# Recognition of a Streptomyces DsbA family protein by a minibinder

Target, a DsbA family protein from Streptomyces: MSDPSPAPVVLDVWCELQCPDCRTALSDLRALRGRYGDRLELRLRHFPLEKHKHAFAAAQAAEEAVEQGKGWEYVEAVLARVEELDREGEPLLLRVASELGLDAEEFDTALVDGRHILAVDADQAEGKAIGVTGTPTFVIGEERLDGGQSQEGLRERVEAIADRLLAE

Starting minibinder: SEEERKARDDTIILYHLHKRWVNLGGTDPKAKKAVERQAKGMLDKTLEDALKIFRERLSEDFLLAVKRIALEAKAQ

A model of the two together, with the target as the first chain:
Amino acid sequence: MSDPSPAPVVLDVWCELQCPDCRTALSDLRALRGRYGDRLELRLRHFPLEKHKHAFAAAQAAEEAVEQGKGWEYVEAVLARVEELDREGEPLLLRVASELGLDAEEFDTALVDGRHILAVDADQAEGKAIGVTGTPTFVIGEERLDGGQSQEGLRERVEAIADRLLAE
Amino acid sequence: SEEERKARDDTIILYHLHKRWVNLGGTDPKAKKAVERQAKGMLDKTLEDALKIFRERLSEDFLLAVKRIALEAKAQ
Repeated sequence: MSDPSPAPVVLDVWCELQCPDCRTALSDLRALRGRYGDRLELRLRHFPLEKHKHAFAAAQAAEEAVEQGKGWEYVEAVLARVEELDREGEPLLLRVASELGLDAEEFDTALVDGRHILAVDADQAEGKAIGVTGTPTFVIGEERLDGGQSQEGLRERVEAIADRLLAE
Repeated sequence: SEEERKARDDTIILYHLHKRWVNLGGTDPKAKKAVERQAKGMLDKTLEDALKIFRERLSEDFLLAVKRIALEAKAQ
């Protein structure tokens, strides 16, 4: 057995689940995950935009999905249905949980008791403090990369930074 | 302090509880249940102070619902 691997490079993905641009970013995130495997840790960071009525509730649901062990699966599934989230709101969040085999009754309970409010609020406050103004925003090393308007070349920029950090 | 941290946390929770109330509508059973669950855990001087801070920004039906829950909890 080889020596333990170096600590992974962390990619913070500042996003919210009612954002179509975050849906667009999913293909790049899957490609990054495929290229780097365990050498790159994708970390979900909540940045619910005030203009999106259901984004804060969806962030709480994503935290519940993290606790139940399917955080990124849940995020991807909800983003794939962003138009449904926009129209329907919280019922869509519960249905996705059920379709993934998660405990949808516990999702409803989590929203009712507000157990994830403080965690989501803390992420949002930190994002603002480090200069996040929109979603998606990628933070890797000391670089902040805005993916909200155009994501052309964004994956390549992340790869260049990741390759440099892994070589250090 | 612990008391100052709790007051800060309760203020954050109250703000987001109100936003959900507005989004769902005050007659929605889940909105009412959320107030019952979350405001009941805030029942003390800290809750009253937080409500005074937000009085001009919170809807009146929400304020009445929170105050009613506080009265019921004290009657227990």

Every complex described here is a computed model, and every binding outcome is a prediction drawn from such models rather than a measurement.

## N23Y + K33D

Once N23Y + K33D is made in the starting design, which serves as the first template, the predicted interaction with the target is severely undermined. The binder's Asn23, on helix 1, rests against the target's loop residue Lys53 and hydrogen-bonds to its backbone. Tyr23 still touches Lys53 but gives up that bond, packing against and hydrogen-bonding to the target's His54 instead.

On helix 2, Asp33 touches the target's Val112 as Lys33 did, while the binder's Ala34 and Gln38 lose their packing against the target's Val112 and Asp113. The lost backbone bond or the charge reversal near an acidic surface could be responsible. The template is retained.

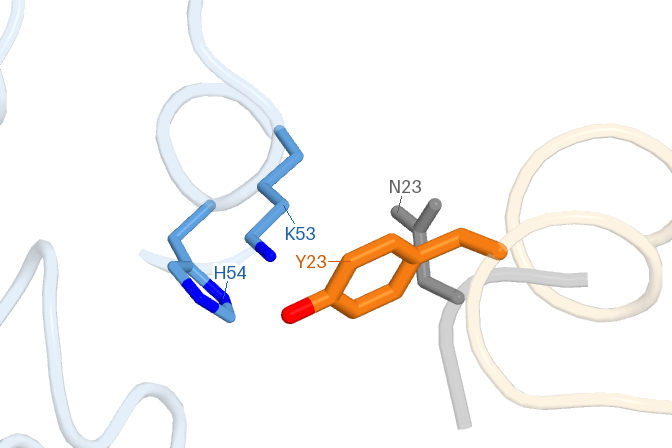
N23Y beside the target's Lys53 and His54, with the old side chain gray, the new one orange and target residues blue, as in all close-ups. Each close-up shows one of several predicted models, with close polar atoms joined by dashes; the text counts only contacts that most of the models share.

## D9V

Relative to the template, D9V is predicted to make a much poorer binder. Asp9, on helix 1, lies against the target's Leu118, so a hydrophobic replacement might seem a natural match. Yet the mutant cannot be placed on the target with confidence, leaving no reliable contacts to explain the result. Asp9 stays.

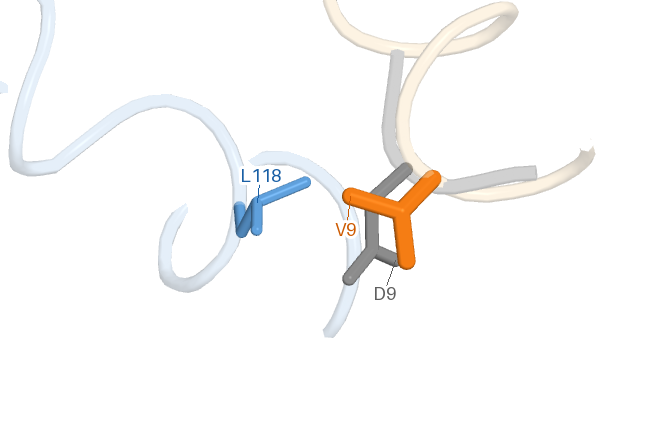
D9V with the target's Leu118.

## R20N + R37Q

With the template as the baseline, R20N + R37Q sharply lowers predicted affinity. The binder's Arg20, on helix 1, uses both parts of its side chain, forming a salt bridge with the target's Glu90 and packing against Leu111. The short, neutral Asn20 makes no lasting contact.

On helix 2, Gln37 lies against the target's Asp113, whereas Arg37 lay against Val112. The binder also loses the Asn23 backbone bond and the packing of Gln38. Removing two positive charges opposite an acidic surface plausibly hurts, though their shares cannot be separated. Both arginines are kept.

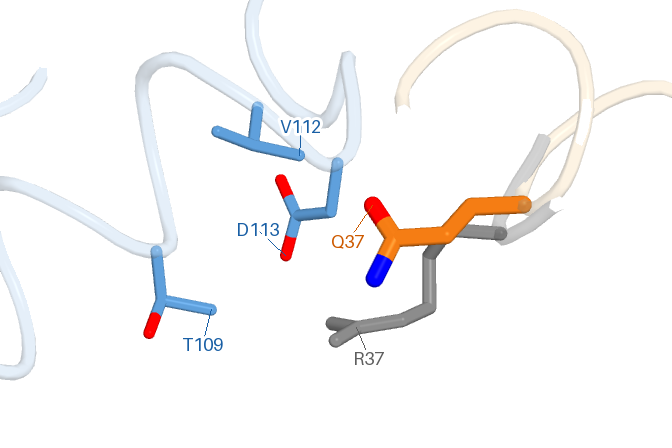
R37Q with the target's Thr109, Val112 and Asp113.

## I13L

If I13L is introduced, the predicted verdict is a large impairment. Ile13, on helix 1, packs against the target's Ile117 and Leu118, and leucine reaches the same partners. The binder's Ala34 loses touch with the target's Val112, but His16 gains packing against the target's Asp121, and Arg20 gains hydrogen bonds to the backbone of Leu111 and Val112.

These contacts do not account for so large a decline. The β-branched shape of isoleucine may fit this hydrophobic patch better than its isomer does. Ile13 remains.

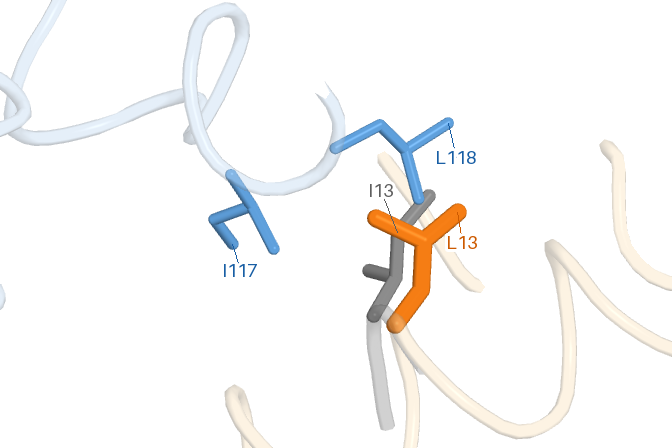
I13L with the target's Ile117 and Leu118.

## H16E

For H16E, modeled binding is greatly weakened relative to the template. His16, on helix 1, sits against the target's Phe56 and Ile117 and hydrogen-bonds to Asp121. Glutamate keeps the packing partners but brings a negative charge close to Asp121. Repulsion between the carboxylates, with a charged group replacing a ring beside hydrophobic residues, is the likely cost. The binder's Asn23 also loses its backbone bond, and Ala34 its packing. The mutation is discarded.

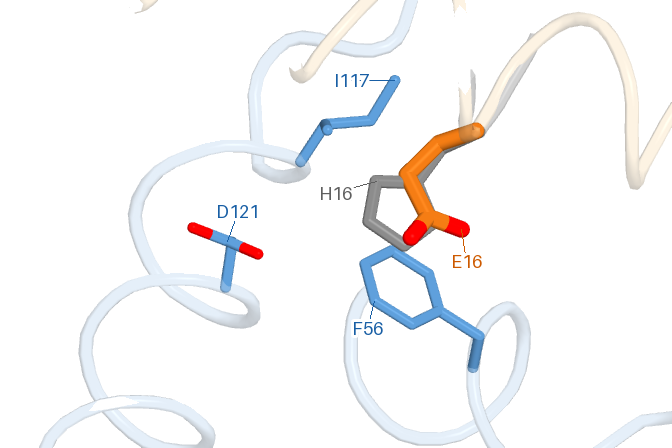
H16E with the target's Phe56, Ile117 and Asp121.

## K45E

It seems that K45E, when placed in the template, is favorable to predicted binding. Position 45 lies on helix 3, and neither lysine nor glutamate there holds a contact with the target.

The differences appear elsewhere. The binder's Leu17 now packs against the target's Ile117, and Arg20 against Val112. Meanwhile His16 loses its hydrogen bond to the target's Asp121, and Lys33 and Ala34 no longer pack against Val112. The charge reversal may act indirectly, through the binder's own helices, but the contacts do not establish a mechanism. This mutant becomes the template.

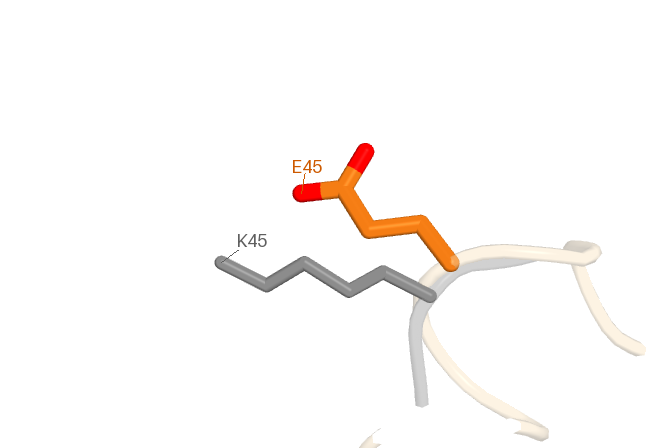
K45E, with the old binder laid onto the new pose and no target residue near enough to be drawn.

## D9L + R20I

Once D9L + R20I is made, the predicted interaction is badly undermined. In the template, Asp9 touches the target's Leu118, while Arg20 pairs with Glu90 and packs against Leu111 and Val112. The mutant has no dependable modeled placement. Isoleucine cannot supply the salt bridge, and a hydrophobic residue at position 9 has already fared poorly alone, so either mutation might suffice. Neither is adopted.

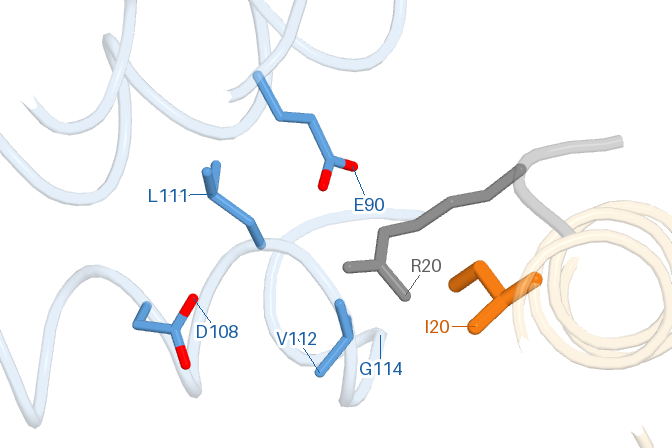
R20I with the target's Glu90, Asp108, Leu111, Val112 and Gly114.

## H16Y

Relative to the template, H16Y gives a roughly equivalent binder in the prediction. Tyrosine preserves the packing of His16 against the target's Phe56 and Ile117 and adds a hydrogen bond to Gln124. Considered alongside H16E, this suggests that the site accepts an uncharged aromatic ring, and that an extra hydrogen bond need not bring a gain. The template keeps His16.

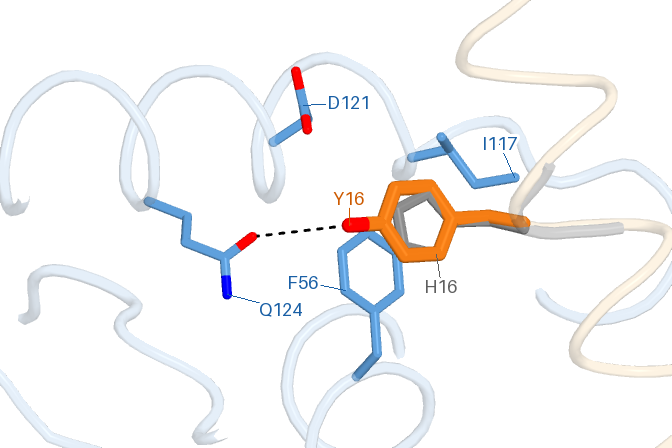
H16Y with the target's Phe56, Ile117, Asp121 and Gln124.

## K30R + F62E

With the template as the baseline, K30R + F62E greatly raises predicted affinity. Lys30, on helix 2, formed a salt bridge with the target's Asp108 in the starting design, but in the current template it only packs against Val112. Arg30 does both, probably helped by its longer reach and a guanidinium group well suited to pairing with a carboxylate.

Position 62, on helix 4, has no persistent target contact as phenylalanine or glutamate. The salt bridge is the visible explanation, but an indirect contribution from F62E cannot be excluded. Both mutations enter the template.

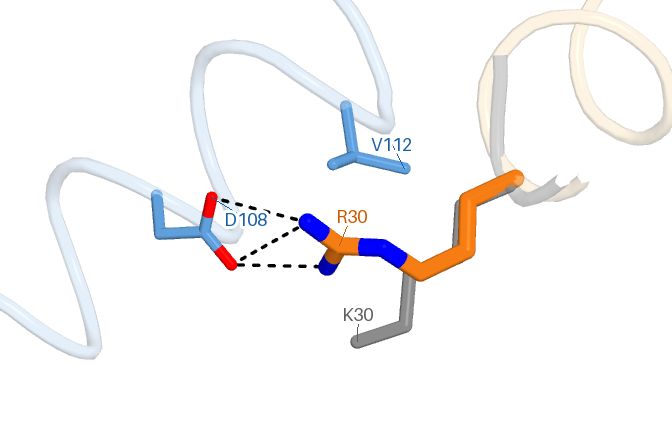
K30R with the target's Asp108 and Val112.

## H16Y + G41K

If H16Y + G41K is introduced, the predicted verdict is a severe impairment. Tyr16 again packs against the target's Phe56 and Ile117, and this time touches and hydrogen-bonds to Asp121. Position 41, on helix 2, makes no steady target contact before or after. Nevertheless, the binder shifts on the target, and Arg20 loses its packing against the target's Glu90.

Because H16Y alone was tolerated, suspicion falls on G41K, which puts a long side chain where there was none. That earlier test used a different template, however, so the attribution is tentative. The template is unchanged.

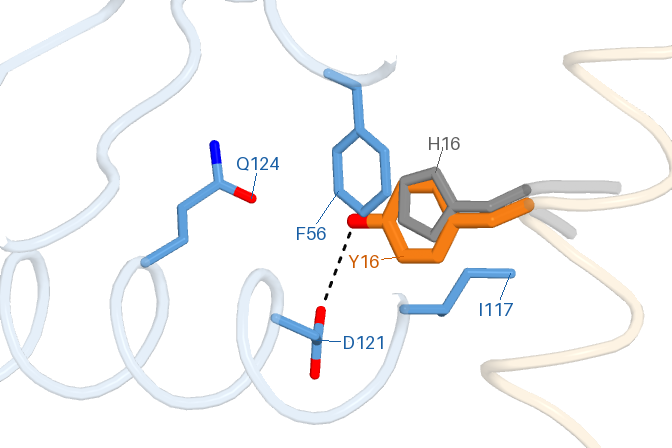
H16Y with the target's Phe56, Ile117, Asp121 and Gln124.

## N23D + R55Y

For N23D + R55Y, modeled binding is much weaker than for the template. Aspartate is nearly the shape of asparagine but lacks its amide hydrogen-bond donor. Asp23 loses the bond to the backbone of the target's Lys53 and only grazes that residue, despite their opposite charges.

Position 55, on helix 3, has no stable target contact in either form. The binder's Arg20 gains a bond to the backbone of the target's Leu111 but loses packing against Glu90. As with Tyr23, a missing backbone bond accompanies the decline, although neither mutation was tested alone. The pair is rejected.

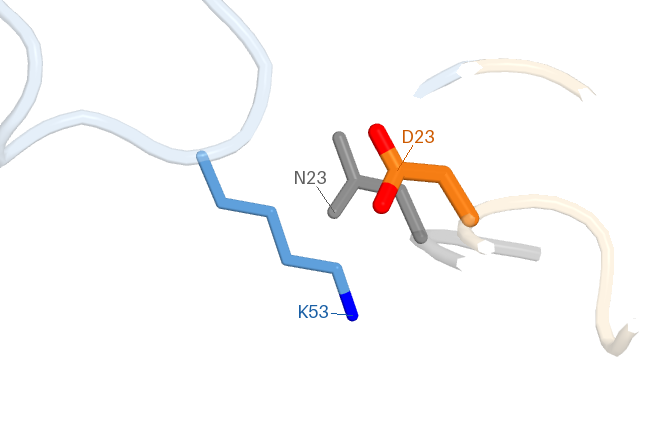
N23D with the target's Lys53.

## I12H + R57H

It seems that I12H + R57H, when placed in the template, is strongly unfavorable to predicted binding. Ile12, on helix 1, packs against the target's Leu118 and Asp121. His12 touches and hydrogen-bonds to Asp121 but no longer covers Leu118. On helix 3, Arg57 forms a salt bridge with the target's loop residue Glu50, which the shorter, mostly neutral histidine does not maintain. The new hydrogen bond apparently cannot repay the loss of both hydrophobic packing and an ion pair. Ile12 and Arg57 stay.

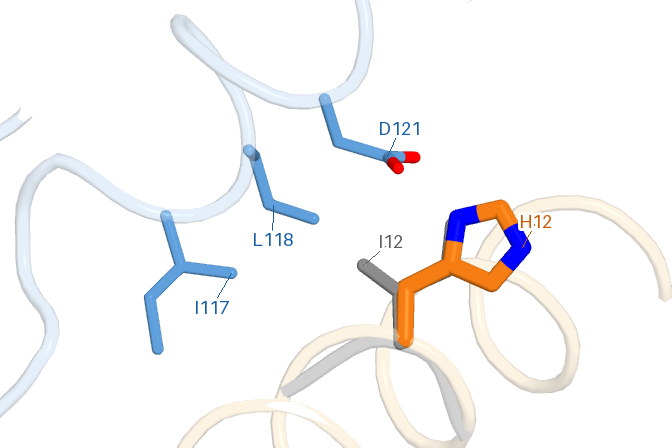
I12H with the target's Ile117, Leu118 and Asp121.

## L17F + R20Q

Once L17F + R20Q is made, the predicted interaction is greatly undermined. On helix 1, Leu17 touches the target's Ile117, and the larger Phe17 extends across Val112, Asp113 and Gly114 as well. Gln20 merely brushes the target's Ala57, abandoning the contacts of Arg20 with Glu90, Leu111 and Val112.

The binder's Arg30 picks up a salt bridge with Glu90 but leaves Val112. His16 regains its hold on the target's Asp121, while Asn23 loses its backbone bond. These rearrangements do not seem to replace Arg20, although crowding by Phe17 may also contribute. The template stands.

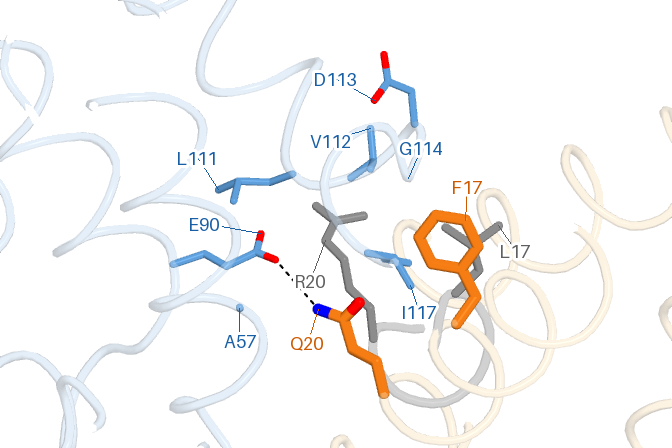
L17F + R20Q with the target's Ala57, Glu90, Leu111, Val112, Asp113, Gly114 and Ile117.

## R20N + R30W

Relative to the template, R20N + R30W is predicted to make a far poorer binder. Asn20 again finds no lasting partner. Trp30 cannot form a salt bridge with the target's Asp108 and, for all its bulk, scarcely reaches Val112. The binder moves, and Asn23 loses its bond to the backbone of the target's Lys53. The arginines probably anchor helices 1 and 2 to the target's Glu90 and Asp108, respectively, and both are retained.

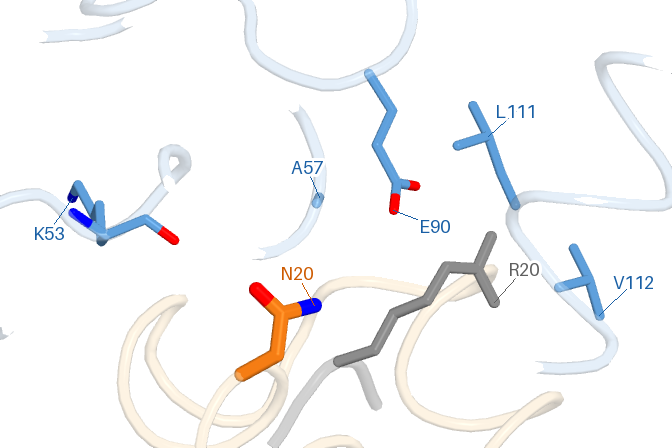
R20N with the target's Lys53, Ala57, Glu90, Leu111 and Val112.

## A34L

With the template as the baseline, A34L steeply lowers predicted affinity. Ala34, on helix 2, only just touches the target's Val112, which might suggest room for a larger group. Leu34, however, makes no consistent target contact. The binder shifts, and Arg20 loses its packing against the target's Glu90, Leu111 and Val112. A small side chain here may be what lets the helices settle against the target. Ala34 is kept.

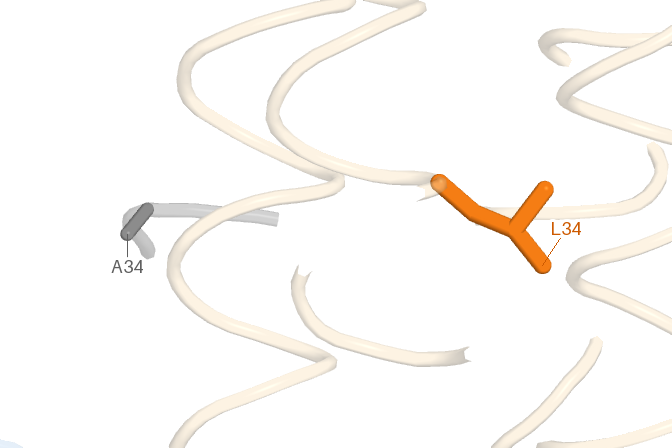
A34L, with the old binder laid onto the new pose and no target residue near enough to be drawn.

## The final design

The best design overall carries K30R + K45E + F62E. Its modeled interface is confident, and it is predicted to bind far better than the starting design.

Final minibinder: SEEERKARDDTIILYHLHKRWVNLGGTDPRAKKAVERQAKGMLDETLEDALKIFRERLSEDELLAVKRIALEAKAQ

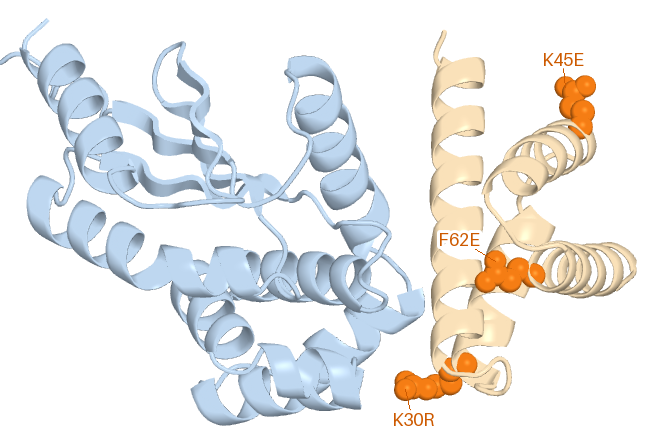
The whole final complex, with the target pale blue, the binder pale orange and side chains that differ from the start as orange spheres.

## What the target asks of a binder

The predictions favor a binder whose helix 1 covers the target's Phe56, Ile117 and Leu118. This calls for isoleucine at 13, hydrophobic residues such as Ile12 and Leu17, and an uncharged ring at 16, either histidine or, in one template, tyrosine. Aspartate is preferred to valine at 9, for reasons that remain unclear.

Around this patch, the models favor long, positively charged side chains, with Arg20, Arg30 and Arg57 pairing with the target's Glu90, Asp108 and Glu50, respectively. Asn23 adds an amide bonded to the backbone of the target's Lys53. The evidence for these positions comes from paired mutations, and is most consistent for Arg20. Away from the interface, Glu45 is favored, as is Glu62 in company with Arg30.

The predictions argue against negative charge beside the target's Asp121, shorter or neutral replacements for the interface arginines, and bulk at binder position 34 and possibly 41. New contacts offer little benefit in these models when they come at the expense of the existing packing and salt bridges.